# Shaping a nanobody interface against an HTH LytTR-type domain protein

## The starting design and its footprint

The starting design is a 124-residue nanobody that sits with all three CDR loops on the C-terminal part of an HTH LytTR-type domain-containing protein from Sphingobacterium sp. Every structure and binding effect described here is computed, and none is measured.

Target sequence: MEESMLLRAKQLPEQDHIIVNVEYKKTKIFLHEISYIEGLKDYVKIYLVDRESPLLTRSNLRGMEKILPTVDFLRIHNSFIVNKNRIEQVGQSKLTLPETALPIGKKYIKNIEQFI

Starting nanobody: QVQLVESGGGLVQAGGSLRLSCAASRRDDFILVMAWFRQAPGKEREFVAKISLLSDSTTYGDSVKGRFTISRDKGKNTVYLQMDSLKPEDTAVYYCAAGNNLRDVESEERYKYWGQGTQVTVSS

Predicted complex (target, then binder):
């Protein structure tokens, strides 16, 4: 039954932010501010809603997946994690956000189908 | 924008086979599902089969499961319906449909584009 889920909802606070190091400073980022995250060699770029410049932190997408709730975020590509609430359209090879289009990696198609 | 054209319909005796084709006029990355529906005279349009253009997963209506097979040719933007062991009850106009939503695929409201239909008549 779902008794455990109901108890969890009352006892555990919903995660609403992450803390990352940006230029050696602890920086609080609310989850709803995150549009998508791009993975690079040694860094990730965290793109925020209504901001042109991303925040950079030393990490990788596997590390970001561990701190981001899967209810809110979806890995769609070797190089991208997206905020599920920002997705506008899903295509066969890409999806759109209000500000851009991002590719869907072949090995992530199951994630996409389960989401939509 | 996208035009769907069915072909391959015709007259066939019970127990026979037909293969329907649905050609799309162009590739559209945001079309995620293609399906076949059918409508017999005096009846509501009925879901027959769908194929996901994302994963190739398929779903069949109960009345055709095991007898019909939906497939596609990615290179030709074409979806097929192989209809085997045909019965007089399969007589209908068959419609190809395409949409951008993989939820509730048996509902015709999920489909934005429709072909003109092709007649299939199965004689006893």

Residues are numbered sequentially along each chain, not by an antibody scheme.

CDR1 covers the target's Gly91, Gln92 and Ser93 loop and the strands flanking it. The binder's Asp29 hydrogen-bonds to that loop, Phe30 lies across the strands, Leu32 rests alongside, and the backbones of Asp28 and Ile31 bond to target Gln92.

In CDR2, Ser52 and Ser55 hydrogen-bond to Glu113 on a target helix. The binder's Leu53 and Leu54 lean on target Gln92, with Leu54 also reaching Ile109, Ile112 and Glu113. In CDR3, Leu102 and Arg103 meet the target's terminal Ile116.

Each candidate is built from, and compared with, the best design so far, called the working design.

## CDR1 over the target's strands

Binding by the F30W/L32I variant is predicted to surpass that of the starting design. The binder's Trp30 covers the same target residues as phenylalanine (Gln89, Val90, Gly91, Lys94 and Thr96) and extends to Leu95. Ile32 keeps target Gly91 but gives up leucine's contacts with Val90 and Gln92. In CDR2, Ser57 gains a hydrogen bond to target Glu113, while Leu54 leaves Ile109 and Ile112.

A broad ring plausibly suits this surface, since glycine has no side chain to obstruct it, but the credit cannot be divided between the replacements. This candidate becomes the working design.

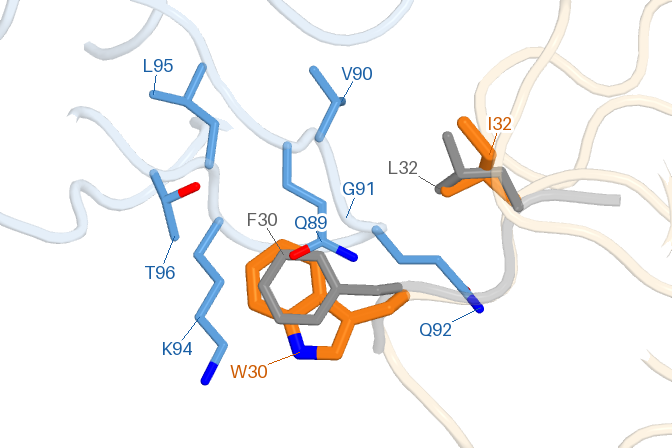
F30W/L32I beside target Gln89 to Gln92 and Lys94 to Thr96, with old side chains gray, new ones orange and target residues blue. Throughout, dashed lines are the polar contacts of just the one model drawn; some don't hold up in repeat predictions, and the text doesn't count them.

## CDR2 and CDR3 between the loop and the helix

All told, the L53K/L54I/L102F variant is predicted to bind far more weakly than the working design. The binder's Lys53 still rests on target Gln92, and Phe102 meets Glu113 and Ile116 as leucine does. Ile54, however, trades Gln92 and Glu113 for Ile109. Branching nearer the backbone may spoil the fit at 54, though the new charge at 53 or the bulk at 102 could also be responsible.

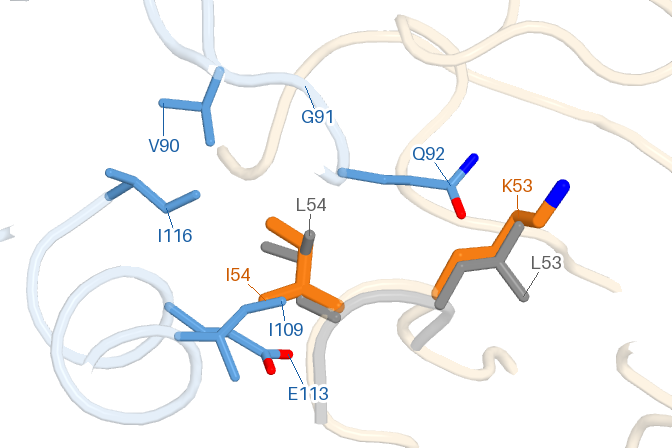
L54I and L53K with target Val90, Gly91, Gln92, Ile109, Glu113 and Ile116.

The binder bearing L53R/L102P is expected to stick to the target far worse than the working design. It has no reliable modelled pose, so its new contacts are unknown. The leucines it gives up lie against target Gln92 (position 53) and against Glu113 and Ile116 (position 102). Arginine brings a charge that is costly to bury, and proline shortens the side chain while constraining CDR3; either might matter. The working design keeps all the leucines changed in these two candidates.

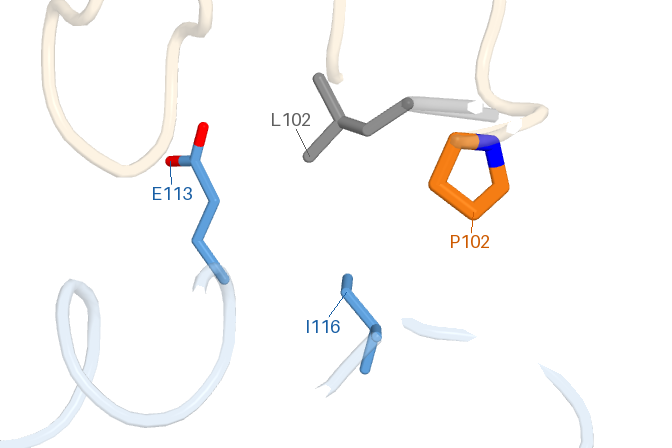
L102P near target Glu113 and Ile116, with the variant overlaid on the earlier design's pose.

## The CDR3 rim and neighboring loops

Predicted binding by the W30F/N100Q/R103P variant exceeds that of the working design. The restored Phe30 covers its original patch, without tryptophan's reach to target Leu95. The binder's Gln100 only brushes target Gln89, as asparagine does. Pro103 grazes Ile116, whereas arginine grazes both Phe115 and Ile116. The binder also loses the hydrogen bonds from the Asp28 backbone to target Gln92, and from Ser57 and the Ser55 backbone to Glu113.

The contacts do not explain the gain, although it shows that tryptophan is dispensable at 30. All three replacements enter the working design, joining Ile32.

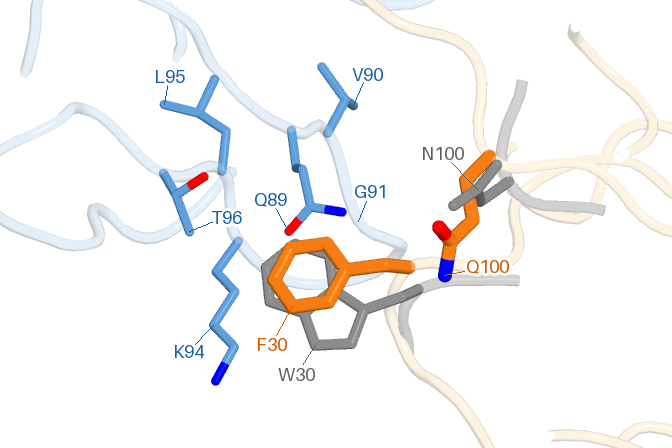
W30F and N100Q with target Gln89, Val90, Gly91, Lys94, Leu95 and Thr96.

Overall, the D29H/L54F/D104A variant is computed to bind much more weakly than the working design. No trustworthy pose emerges. The candidate removes the binder's Asp29, with its hydrogen bonds to the target loop, and enlarges Leu54 beside target Gln92. The binder's Asp104 has no consistent target contact to lose. Position 29 is the natural suspect, but a triple replacement cannot establish that.

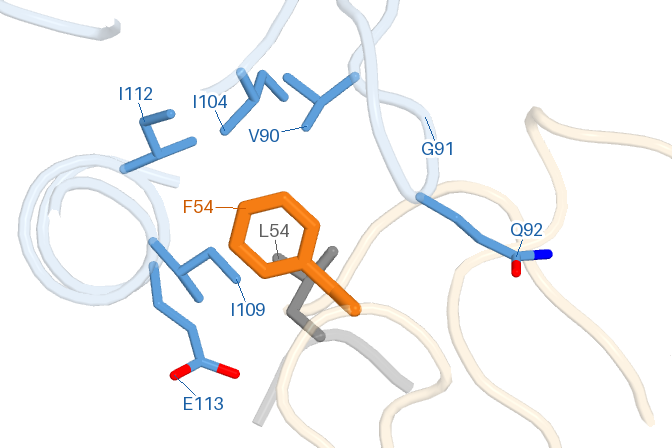
L54F amid target Val90, Gly91, Gln92, Ile104, Ile109, Ile112 and Glu113.

The binder bearing P103D is predicted to hold the target better than the working design. Like proline, Asp103 only skims target Ile116. The new contact appears elsewhere in CDR3, where Gln100 now hydrogen-bonds to target Gln89.

Since this is a single replacement, the gain belongs to it, though the mechanism looks indirect. Releasing proline's backbone constraint may let the loop bring the two glutamine amides together, while aspartate is comfortable facing water. Asp103 is carried forward.

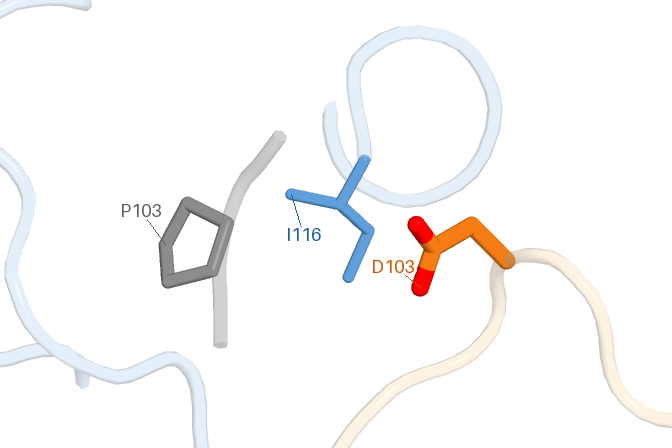
P103D beside target Ile116, with the old binder overlaid on the new pose.

## CDR2 at the helix glutamate

Binding by the S55R variant is predicted to fall far short of the working design's. The binder's Ser55 hydrogen-bonds to target Glu113, whereas arginine forms a salt bridge with it and lies against both that residue and Ile109.

These contacts look attractive and do not account for the loss. Possibly the salt bridge fails to repay the cost of stripping water from the charges and ordering a long side chain. Serine, whose hydroxyl sits close to the backbone, stays.

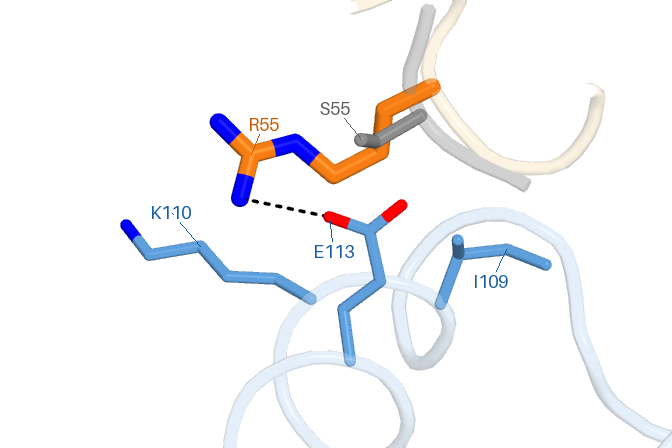
S55R with target Ile109, Lys110 and Glu113.

## CDR1 on the strands and Gln92 loop

On balance, the F30T variant is expected to bind more weakly than the working design. The binder's Thr30 reaches only target Gln89, abandoning phenylalanine's contacts with Val90, Gly91, Lys94 and Thr96. Asp29 gains a hydrogen bond to the target's Lys94 backbone, but Gln100 loses its bond to Gln89. A small polar side chain apparently cannot replace the coverage that either aromatic ring provides, so Phe30 remains.

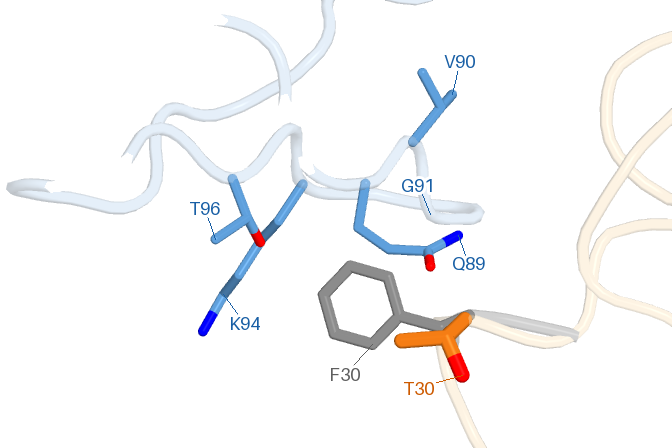
F30T over target Gln89, Val90, Gly91, Lys94 and Thr96.

The binder bearing D29S/F30V/L54I is predicted to grip the target far less well than the working design. Its placement is too uncertain to assign contacts. Serine lacks Asp29's charge and reach toward the target loop, valine is much smaller than the ring spanning the strands, and isoleucine reshapes the side chain next to target Gln92. Any of these could contribute, and the candidate is set aside.

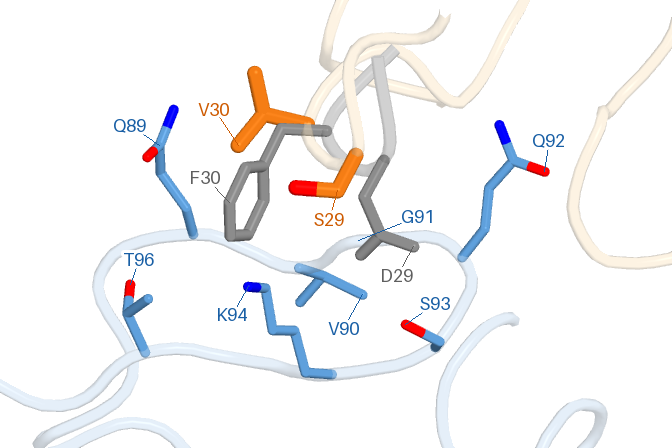
D29S and F30V with target Gln89 to Lys94 and Thr96, the variant overlaid on the earlier design's pose.

Modelled binding by the D29F variant trails that of the working design by a wide margin. No dependable pose is found, and here position 29 alone is responsible. The binder's aspartate nestles against target Gly91, Gln92 and Ser93, hydrogen-bonding to the Gln92 and Ser93 backbone and to the Ser93 side chain. A carboxylate is well suited to accepting such bonds. Phenylalanine could in principle keep the main-chain bond to Gln92, but its ring offers no substitute for the others.

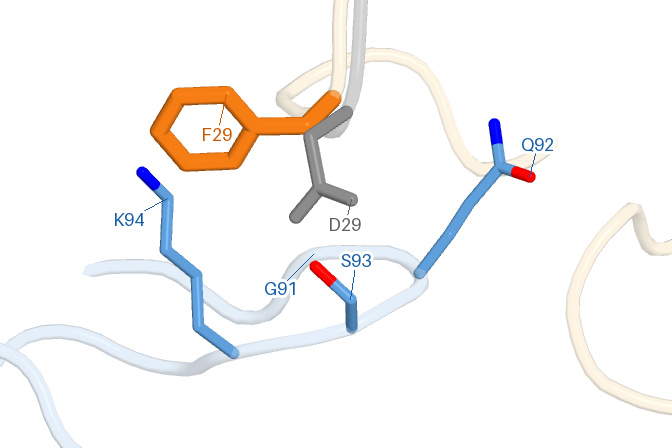
D29F at target Gly91, Gln92, Ser93 and Lys94, with the variant overlaid on the earlier design's pose.

All told, the D29H variant is predicted to bind far more weakly than the working design. It too lacks a credible pose. Histidine can form hydrogen bonds, but its larger, mostly neutral ring probably cannot reproduce aspartate's fit against target Gln92 and Ser93. This replacement alone could therefore account for the D29H/L54F/D104A result, leaving the effects of the other two unresolved. Asp29 is retained.

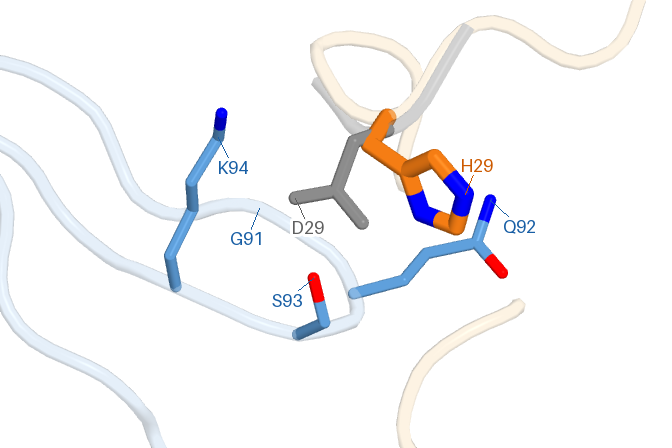
D29H at target Gly91, Gln92, Ser93 and Lys94, with the variant overlaid on the earlier design's pose.

## CDR3 near Gln89

The binder bearing Q100N/K112D is expected to stick much less well than the working design. Its modelled pose shifts, and Asn100, one methylene shorter than glutamine, makes no stable target contact in place of the hydrogen bond to Gln89. The binder's position 112 has no lasting target contact as either lysine or aspartate.

Lost reach is a plausible cause. However, the earlier working designs also carry Asn100, and the charge reversal at 112 might disturb CDR3 itself. Neither replacement is kept.

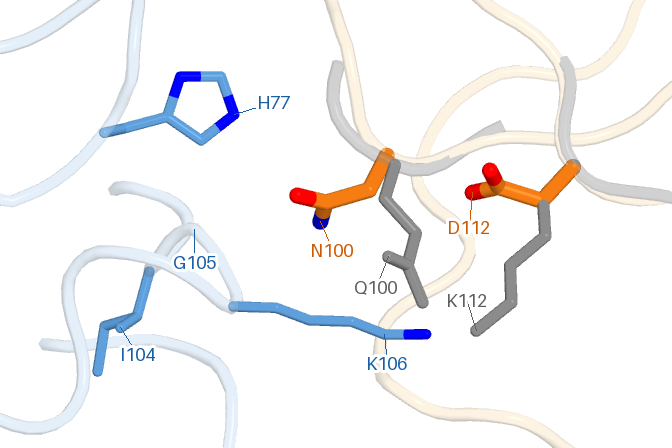
Q100N/K112D with target His77, Ile104, Gly105 and Lys106, the old binder overlaid on the new pose.

## Around Gly91, Ile116 and Glu113

Predicted binding by the I32D/S55G variant lies far below that of the working design. The variant cannot be placed with confidence. Aspartate puts a charge where the binder's nonpolar Ile32 rests on target Gly91, and glycine removes the Ser55 hydroxyl that bonds to target Glu113. Both are plausible liabilities, and their effects cannot be separated.

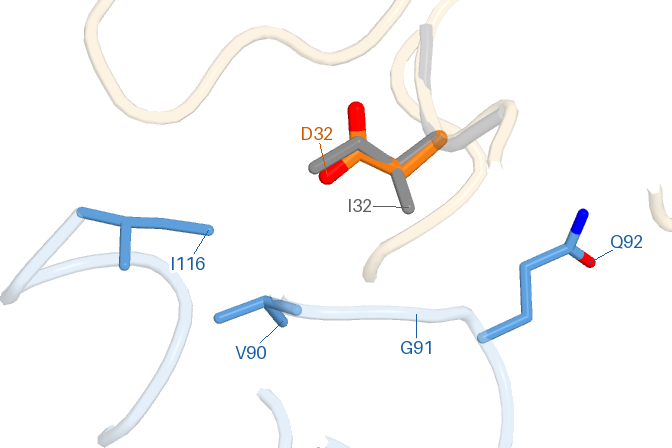
I32D near target Val90, Gly91, Gln92 and Ile116, with the variant overlaid on the earlier design's pose.

Taken as a whole, the I31S/S57K/D103F variant is computed to bind far more weakly than the working design. The binder's Ser31 preserves isoleucine's backbone hydrogen bond to target Gln92, and Lys57, like serine, only grazes Glu113. Phe103 loses aspartate's faint contact with target Ile116, while the Asp28 backbone regains its bond to Gln92.

Such small contact changes do not explain so large a drop. Ile31 may support the shape of CDR1, or phenylalanine may be poorly suited to the rim of the interface.

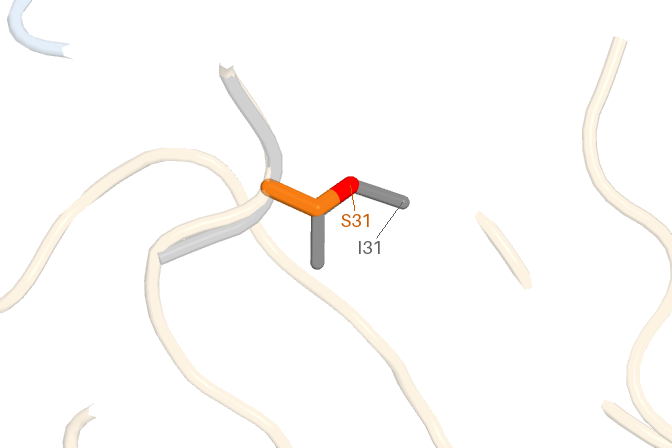
I31S in close-up, with no target residue near enough to be drawn.

The binder bearing F30L/S52D is predicted to hold the target far worse than the working design. No convincing pose is obtained. Leucine stays hydrophobic but lacks Phe30's flat face for the target's strands. Aspartate replaces the binder's Ser52, a hydrogen-bond donor to target Glu113, with a like charge that would tend to repel it. This pairing cannot show whether leucine alone is tolerated.

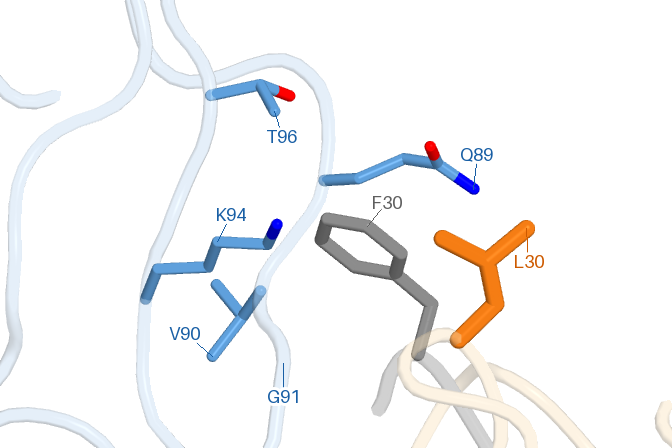
F30L over target Gln89, Val90, Gly91, Lys94 and Thr96, with the variant overlaid on the earlier design's pose.

Binding by the S52E variant is predicted to lag far behind that of the working design. Again the pose is unresolved, this time after a change at the binder's position 52 alone. Glutamate removes the hydroxyl that bonds to target Glu113 and adds bulk and negative charge. Repulsion and the lost donor would fit the result with aspartate as well, so Ser52 stays.

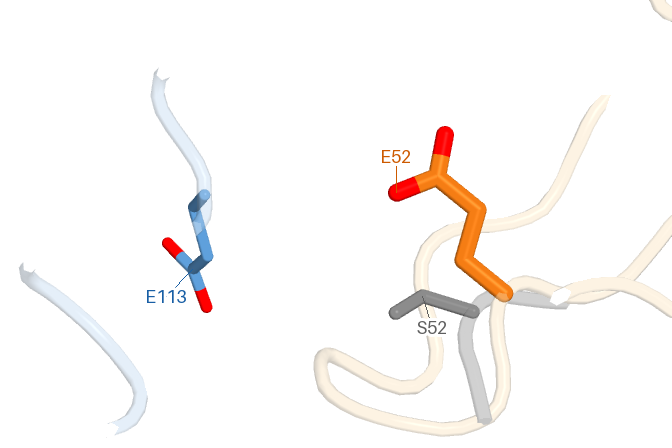
S52E beside target Glu113.

In sum, the D29S/S55H variant is expected to bind much more weakly than the working design. It yields no reliable pose. The candidate alters the binder's polar contacts on both sides of the site, removing the carboxylate at the target's Gln92 loop and putting a ring in place of the hydroxyl at Glu113. Single replacements suggest that both positions are sensitive, but neither of these two is tested alone.

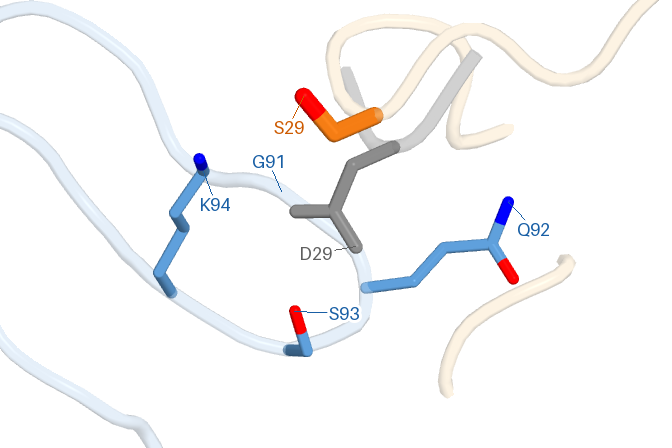
D29S at target Gly91, Gln92, Ser93 and Lys94, with the variant overlaid on the earlier design's pose.

## The resulting complex

The best design overall is the one produced by P103D. It differs from the start by L32I/N100Q/R103D, with Phe30 restored. Its predicted binding is far better than the starting design's, and its interface is modelled with confidence.

Final nanobody: QVQLVESGGGLVQAGGSLRLSCAASRRDDFIIVMAWFRQAPGKEREFVAKISLLSDSTTYGDSVKGRFTISRDKGKNTVYLQMDSLKPEDTAVYYCAAGQNLDDVESEERYKYWGQGTQVTVSS

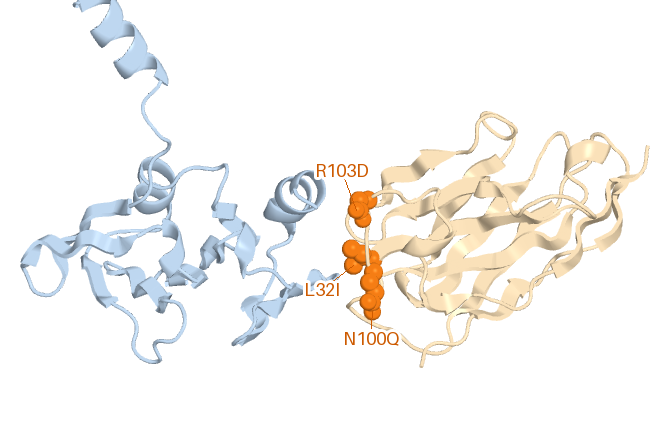
The whole final complex, with the target pale blue, the binder pale orange and side chains that differ from the start as orange spheres.

## What this target wants from a binder

At the target's Gln92 loop, the predictions favor a compact carboxylate at binder position 29, supported by main-chain hydrogen bonds from positions 29 and 31. Beside it, they favor an aromatic ring at 30, spanning the strands over Gly91. At target Glu113, they favor small hydroxyl donors, Ser52 and Ser55.

The best design fills in around these anchors with Ile32 on target Gly91, Leu53 and Leu54 on Gln92, and Leu102 on Glu113 and Ile116, though none of these positions is tested alone. In CDR3, the predictions favor aspartate over proline at 103, apparently because it helps Gln100 reach target Gln89.

They argue against rings at 29, a small polar residue at 30, an acid at 52 and arginine at 55, even when that arginine forms a salt bridge.